# Fitting a nanobody to a Caulobacteraceae tail assembly chaperone

The site on this Caulobacteraceae tail assembly chaperone posed a mixed chemical problem. Greasy helical side chains lay among polar glutamines, with positive charges nearby, so a nanobody had to cover hydrocarbon without burying polar groups unpaired. Every structure and binding outcome here came from computation, and none was measured.

Target: MSVKFDFKSLETGFKAVWPVNVNVPQDGGGIEVQTFDAVFLALTPEETEEAQKANDPNAWPGKFWIGLSDVEPAEFTEALRKKFLDRAYVRQALITAYIQFMQGIPAKN

Starting nanobody: QVQLQESGGGLVQPGGSLRLSCAASGSTSSILGMGWYRQPPGKQREWVATIFTFNYKDYADSVKGRFAISRDNAKNTVYLQMNDLKPEDTAVYYCNAQTNDSQSWGQGTQVTVSS

This is the structural model for those sequences.
């Protein structure tokens, strides 16, 4: 059964809860995959280009990552977001997940 | 399955340049990002640079302005141009590919910066 495409979602910022798989370094050199549910904002091509051109590696993820599904919006502060994004393995996981989200590729958990 | 093969390592003097290559084969259409990590002698592996789809690039602070990552989609190959090399850049460099749900790693190529 298919669901009718809602064209109104294209007129305003589309938001979705999307899982992010983080390759978390472990003591001793191993990796553990840990998952959290982010709230993503679908950026326009213009917003994406502007954010990607900024001389700040956090600029683009800072625009599309707008929340955590299990955290009140007021508690998802700019300081908290920066704390996560400053860690490269978190930033890379968010970018990878966002690309999947924008390409319509289902997350694998 | 993605297989990665690095090349281009070697011995170079401080201030010199090298270009590393990483050729990808297998299920390459599933790759969302490719990058480079390095393991200096006696240290843990550290991230160097990543290039994502749409040619978005990200770099570790220690290499910004000296290293440049790029991709040739026709050859499924990612390059790391390393300029102004320093002894601290001495390491085994590993190629990495990130797919939807997994990572693939190359076997590594040695870069030695010594006078």
């Amino acid at each position: 059964m298919s669901v009718k495409f809602d064209f109104k979602s294209l007129e305003t910022g589309f938001k979705a809860v999307w899982p992010v798989n983080v390759n978390v370094p472990q003591d001793g050199g191993g990796i553990e995959v840990q998952t959290f549910d982010a709230v993503f904002l679908a950026l326009t091509p213009e917003e994406t280009e502007e954010a990607q051109k900024a001389n700040d590696p956090n600029a683009w993820p800072g625009k599309f990552w707008i929340g955590l599904s299990d955290v009140e919006p007021a508690e998802f502060t700019e300081a908290l977001r920066k704390k996560f994004l400053d860690r490269a393995y978190v930033r890379q996981a968010l970018i990878t997940a966002y690309i999947q989200f924008m390409q319509g590729i289902p997350a694998k958990n | 399955q993605v297989q990665l093969q690095e090349s281009g390592g070697g011995l170079v003097q401080p201030g010199g340049s090298l270009r590393l290559s990483c050729a990808a084969s297998g299920s390459t259409s599933s790759i969302l990002g490719m990058g480079w990590y390095r393991q200096p002698p006696g240290k843990q592996r550290e991230w160097v640079a990543t290039i994502f789809t749409f040619n978005y690039k990200d770099y570790a602070d220690s290499v910004k302005g000296r290293f440049a990552i790029s991709r040739d989609n026709a050859k499924n190959t990612v390059y790391l141009q390393m300029n102004d090399l320093k002894p601290e850049d001495t390491a085994v460099y590993y190629c990495n590919a990130q797919t939807n749900d997994s990572q693939s790693w190359g076997q590594g190529t040695q870069v030695t910066v010594s006078s």

Numbering is sequential along each chain, not by an antibody scheme. Each round was compared with the best design so far, called the reference, which was initially the starting nanobody.

## Round 1: Leu32 to Tyr and Tyr56 to Gly

These mutations together were predicted to be strongly deleterious. In the reference, CDR1 Leu32 rested on target Thr96 and Gln100, while CDR2 Tyr56 covered target Gln52, Trp60 and Ile95. The variant had no reliable bound arrangement, so added bulk at one position and a lost ring at the other were both plausible causes.

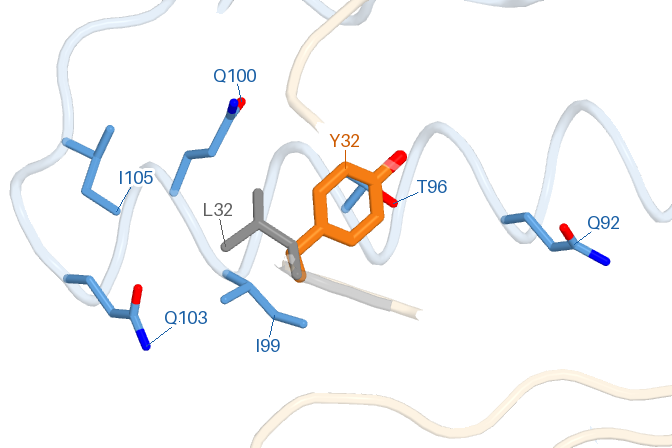
Leu32 to Tyr, overlaid on the earlier pose near target Thr96, Ile99 and Gln100, with the old side chain gray, the new one orange and target residues blue. Throughout, dashed lines are the polar contacts of just the one model drawn; only those that persist from model to model count as bonds in the text.

## Round 2: Thr50 to Gln and Thr99 to His

The pair was predicted to be deleterious. CDR2 Thr50 had hydrogen-bonded to target Gln92, which the longer glutamine only grazed. CDR3 position 99 brushed target Thr96 with either residue. The lost bond was the likelier cause, though neither mutation was tested alone.

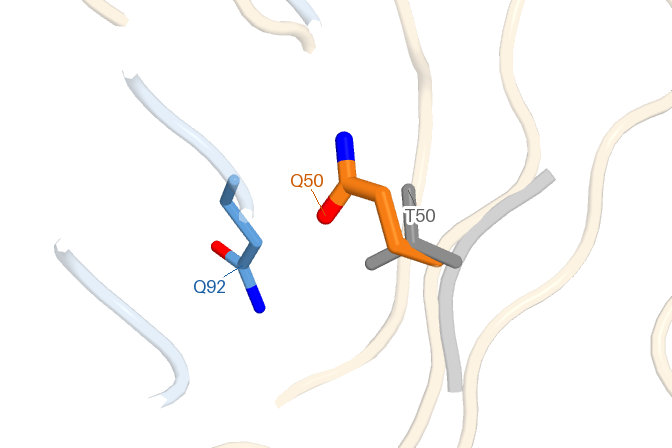
Thr50 to Gln beside target Gln92.

## Round 3: Thr28 to Val

This CDR1 mutation was predicted to be neutral. Neither residue made lasting contact with the target, so exchanging a hydroxyl for a methyl probably mattered little.

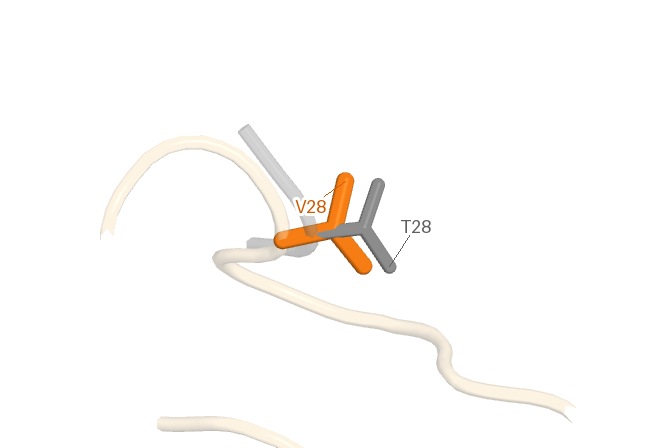
Thr28 to Val, with no target residue close enough to draw.

## Round 4: Leu32 to Phe

Phenylalanine was predicted to be deleterious. It kept leucine's contact with target Gln100, left Thr96 and reached Ile99, Gln103 and Ile105. Elsewhere, nanobody Tyr37 replaced Gln98 in bonding to target Asn23, framework Gln39 and Gln44 met target Gly29 and Pro25, and nanobody Asp101 stopped resting against target Lys108. The larger ring seemed to have shifted the whole fit.

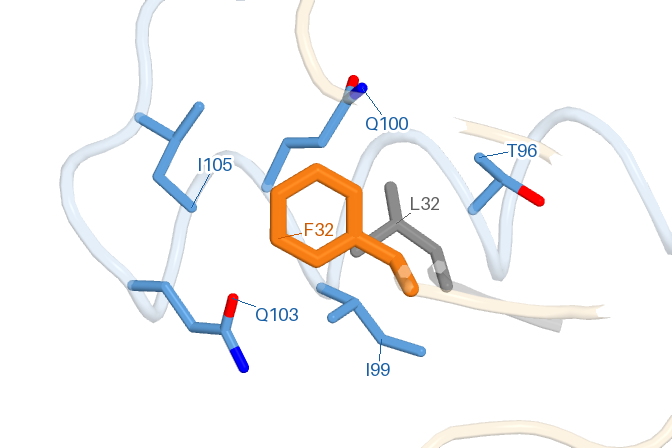
Leu32 to Phe among target Thr96, Ile99, Gln100, Gln103 and Ile105.

## Round 5: Thr53 to Leu

The predicted effect was neutral. Both CDR2 side chains merely skimmed target Ile99 and Gln103, so leucine's extra hydrocarbon apparently found little to cover.

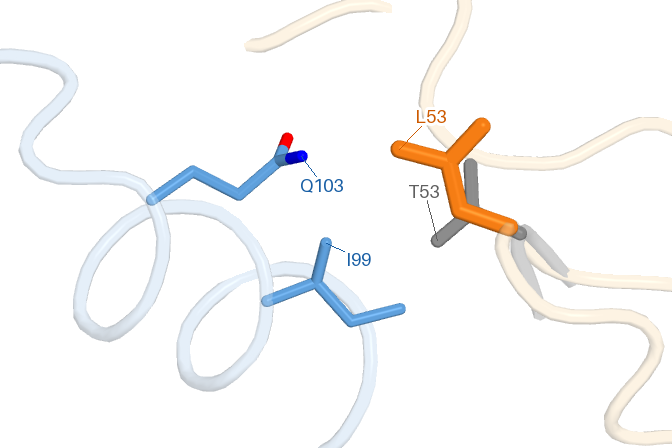
Thr53 to Leu near target Ile99 and Gln103.

## Round 6: Asp58 to Gly and Asp101 to Leu

Together these were predicted to be strongly deleterious. CDR2 Asp58 had formed a salt bridge with target Arg91, and CDR3 Asp101 with target Lys108. Neither replacement could pair with a positive charge, which may explain why no dependable pose emerged.

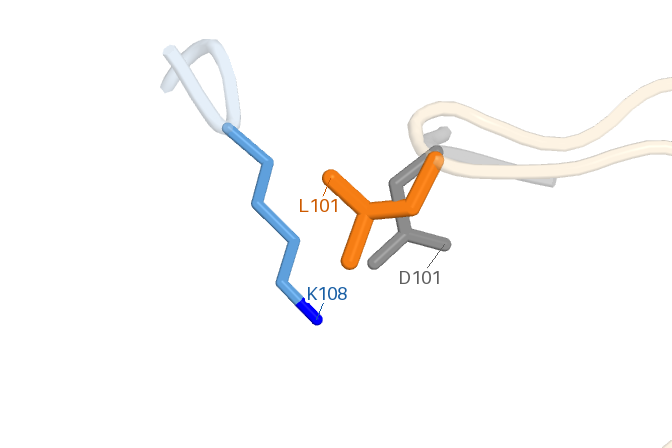
Asp101 to Leu, overlaid on the earlier pose beside target Lys108.

## Round 7: Gly33 to Ser

Serine was predicted to be beneficial, and this variant became the reference. Neither residue touched the target consistently, so contacts did not explain the gain. Serine allows fewer backbone conformations than glycine and may have steadied CDR1 while adding little bulk.

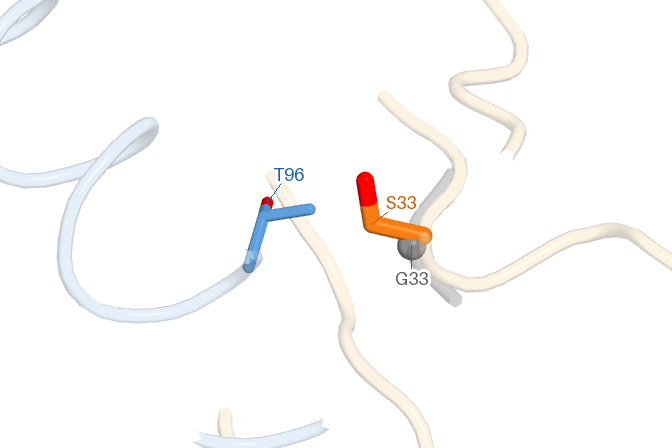
Gly33 to Ser near target Thr96.

## Round 8: Ser33 to Pro

Proline at the same position was predicted to be strongly deleterious. Unlike serine, it pressed against target Thr96. Meanwhile, target Gln100 lost its contact with nanobody Leu32 and its hydrogen bond to the backbone of CDR3 Asn100. The rigid ring may have distorted the loop or pushed the partners apart.

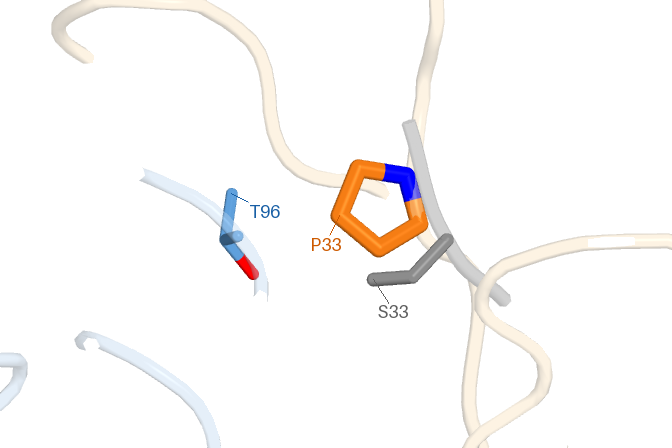
Ser33 to Pro beside target Thr96.

## Round 9: Leu32 to Arg

A strongly deleterious effect was predicted. Leucine had lain against target Gln100, whereas the arginine variant could not be placed with confidence. A long, charged side chain was probably ill suited to this partly greasy surface.

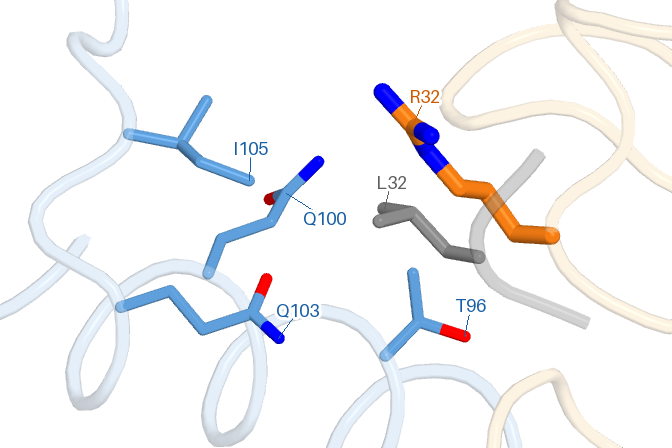
Leu32 to Arg with target Thr96, Gln100, Gln103 and Ile105.

## Round 10: Ser33 to Met and Asp101 to Gly

This combination was predicted to be strongly deleterious. Methionine only brushed target Gln92 and Thr96, glycine all but lost aspartate's contact with target Lys108, and nanobody Asn100 lost its backbone bond to target Gln100. Crowding in CDR1 and the missing carboxylate in CDR3 could each have contributed.

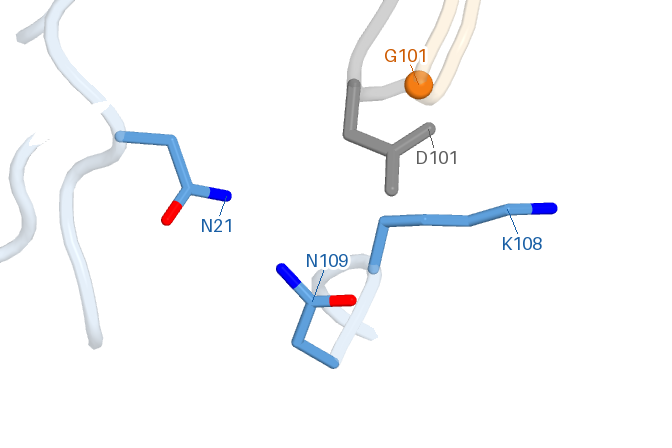
Asp101 to Gly near target Asn21, Lys108 and Asn109.

## Round 11: Leu32 to Pro and Tyr56 to Leu

These mutations were jointly predicted to be strongly deleterious. Pro32 added target Thr96 and Ile99 to the Gln100 contact, but Leu56 kept only target Trp60, giving up Gln52 and Ile95. Nanobody Asn100 formed new hydrogen bonds with target Pro19 and Asn21. These apparently could not offset a smaller residue at 56, a constrained CDR1, or both.

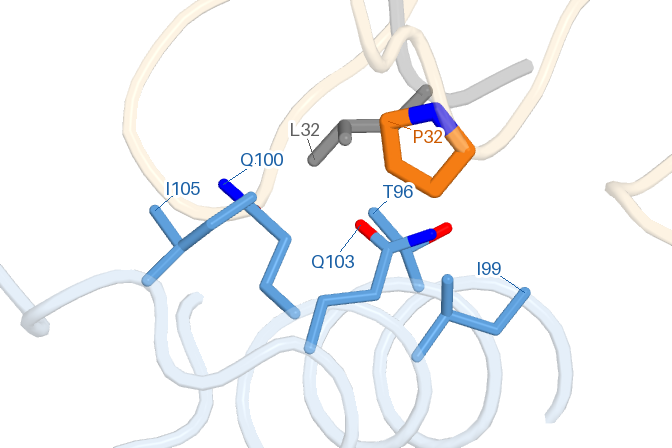
Leu32 to Pro among target Thr96, Ile99, Gln100, Gln103 and Ile105.

## Round 12: Leu32 to Phe

With Ser33 now present, phenylalanine was predicted to be strongly deleterious. The ring spread beyond target Gln100 to Thr96, Ile99 and Ile105, while the backbone bond from nanobody Asn100 to target Gln100 disappeared. As in round 4, wider local contact seemed to come at the expense of CDR3.

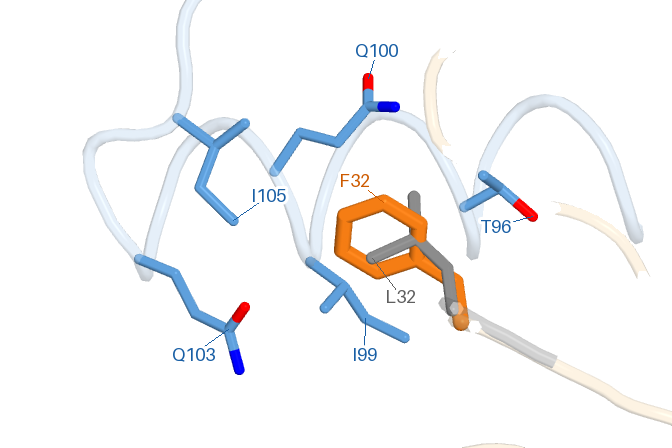
Leu32 to Phe in the Ser33 design, with target Thr96, Ile99, Gln100 and Ile105.

## Round 13: Thr53 to Leu and Ser102 to Gly

The pair was predicted to be beneficial, and both mutations joined Ser33 in the new reference. Leu53 skimmed target Ile99, as threonine had, and also Gln103. CDR3 position 102 had no lasting target contact before or after, and nanobody Asn100 lost its backbone bond to target Gln100, so contacts left the gain unexplained. Glycine may have relaxed CDR3, but it was never tested alone, and Leu53 had been neutral only in a different background.

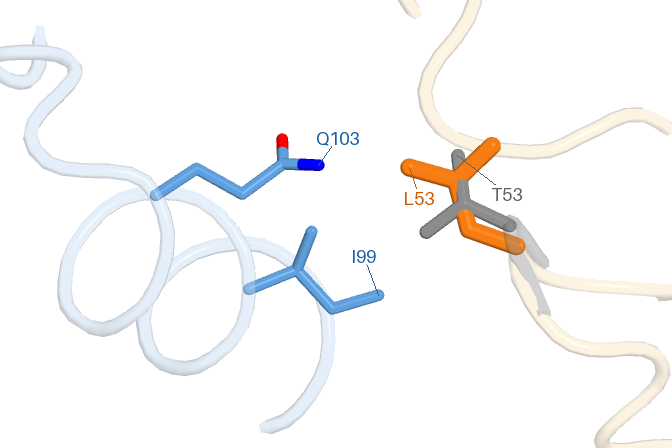
Thr53 to Leu in the Ser33 design, near target Ile99 and Gln103.

## Round 14: Leu53 to Phe

Enlarging this residue was predicted to be deleterious. The ring settled onto target Ile99, which leucine had only skimmed, and nanobody Phe54 gained contact with target Trp60 and Ile99. However, nanobody Phe52 left target Gln92, suggesting an unhelpful rearrangement of CDR2.

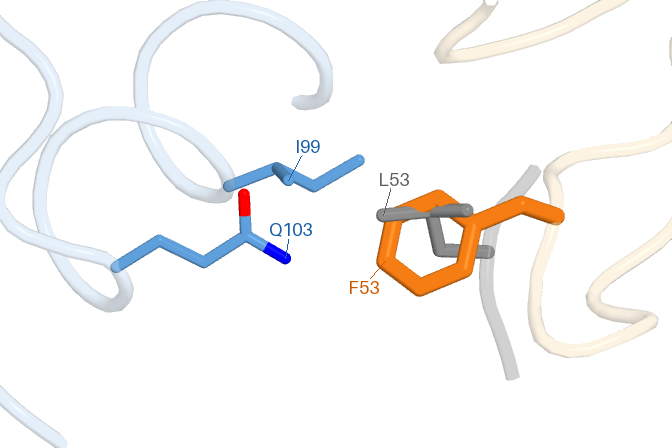
Leu53 to Phe near target Ile99 and Gln103.

## Round 15: Phe52 to Tyr and Tyr59 to Ile

These CDR2 mutations were predicted to be neutral overall. Tyr52 retained target Ile95 and Ile99 but not Gln92, and position 59 lost a faint contact with target Arg91. Nanobody Tyr37 replaced Thr50 in hydrogen-bonding to target Gln92, possibly an even trade. The reference was kept.

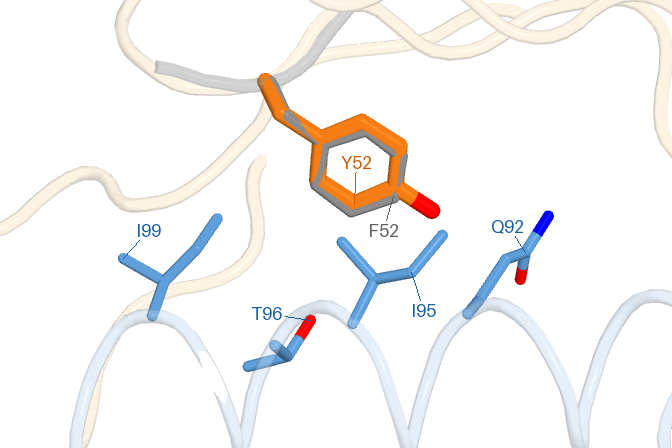
Phe52 to Tyr with target Gln92, Ile95, Thr96 and Ile99.

## Round 16: Asp101 to Asn

Removing this charge was predicted to be neutral, leaving the reference unchanged. The salt bridge to target Lys108 became a hydrogen bond, and nanobody Leu32 regained target Thr96. A polar partner for the lysine appeared to suffice.

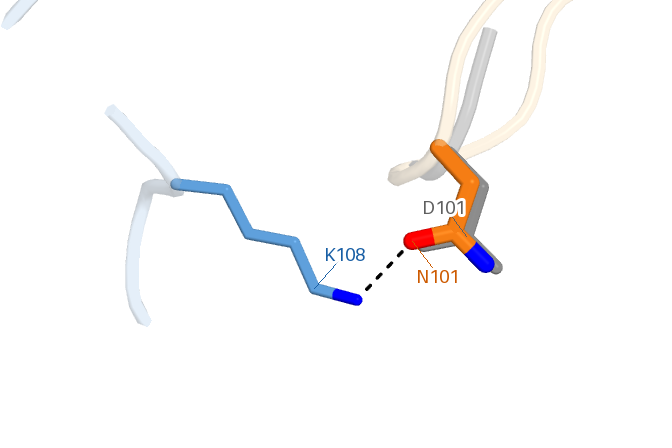
Asp101 to Asn beside target Lys108.

## The resulting design

The best design came from round 13 and carried Gly33 to Ser, Thr53 to Leu and Ser102 to Gly. It was predicted to be far better than the start, with moderate confidence in the modelled interface.

Final nanobody: QVQLQESGGGLVQPGGSLRLSCAASGSTSSILSMGWYRQPPGKQREWVATIFLFNYKDYADSVKGRFAISRDNAKNTVYLQMNDLKPEDTAVYYCNAQTNDGQSWGQGTQVTVSS

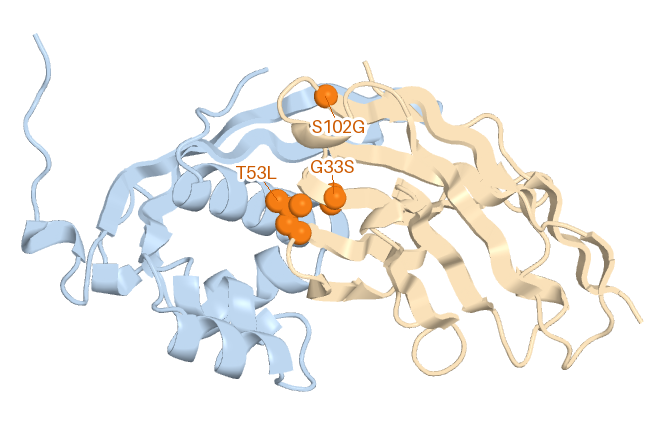
The final complex, with the target pale blue, the nanobody pale orange and side chains that differ from the start as orange spheres.

## What the predictions favored at this site

The modelled interface rested on nanobody aromatics against the target's helices: Trp47 on Ala88 and Gln92, Phe52 on Gln92, Ile95 and Ile99, and Tyr56 on Gln52, Trp60 and Ile95. Nanobody Leu32 lay against target Gln100. Around them, nanobody Thr50, Gln98 and Asn100 hydrogen-bonded to target Gln92, Asn23 and Gln100, respectively, while nanobody Asp58 and Asp101 paired with target Arg91 and Lys108.

On the nanobody, the predictions favored leucine at 32, a small serine at 33, Leu53 together with Gly102, and either aspartate or asparagine at 101. They also supported keeping aromatics at 52 and 56, threonine at 50 and an acid at 58, although those positions were only changed in pairs. They disfavored phenylalanine or arginine at 32, proline at 33 and phenylalanine at 53. Extra contact was a poor guide here, since the predicted gains came from changes that hardly touched the target.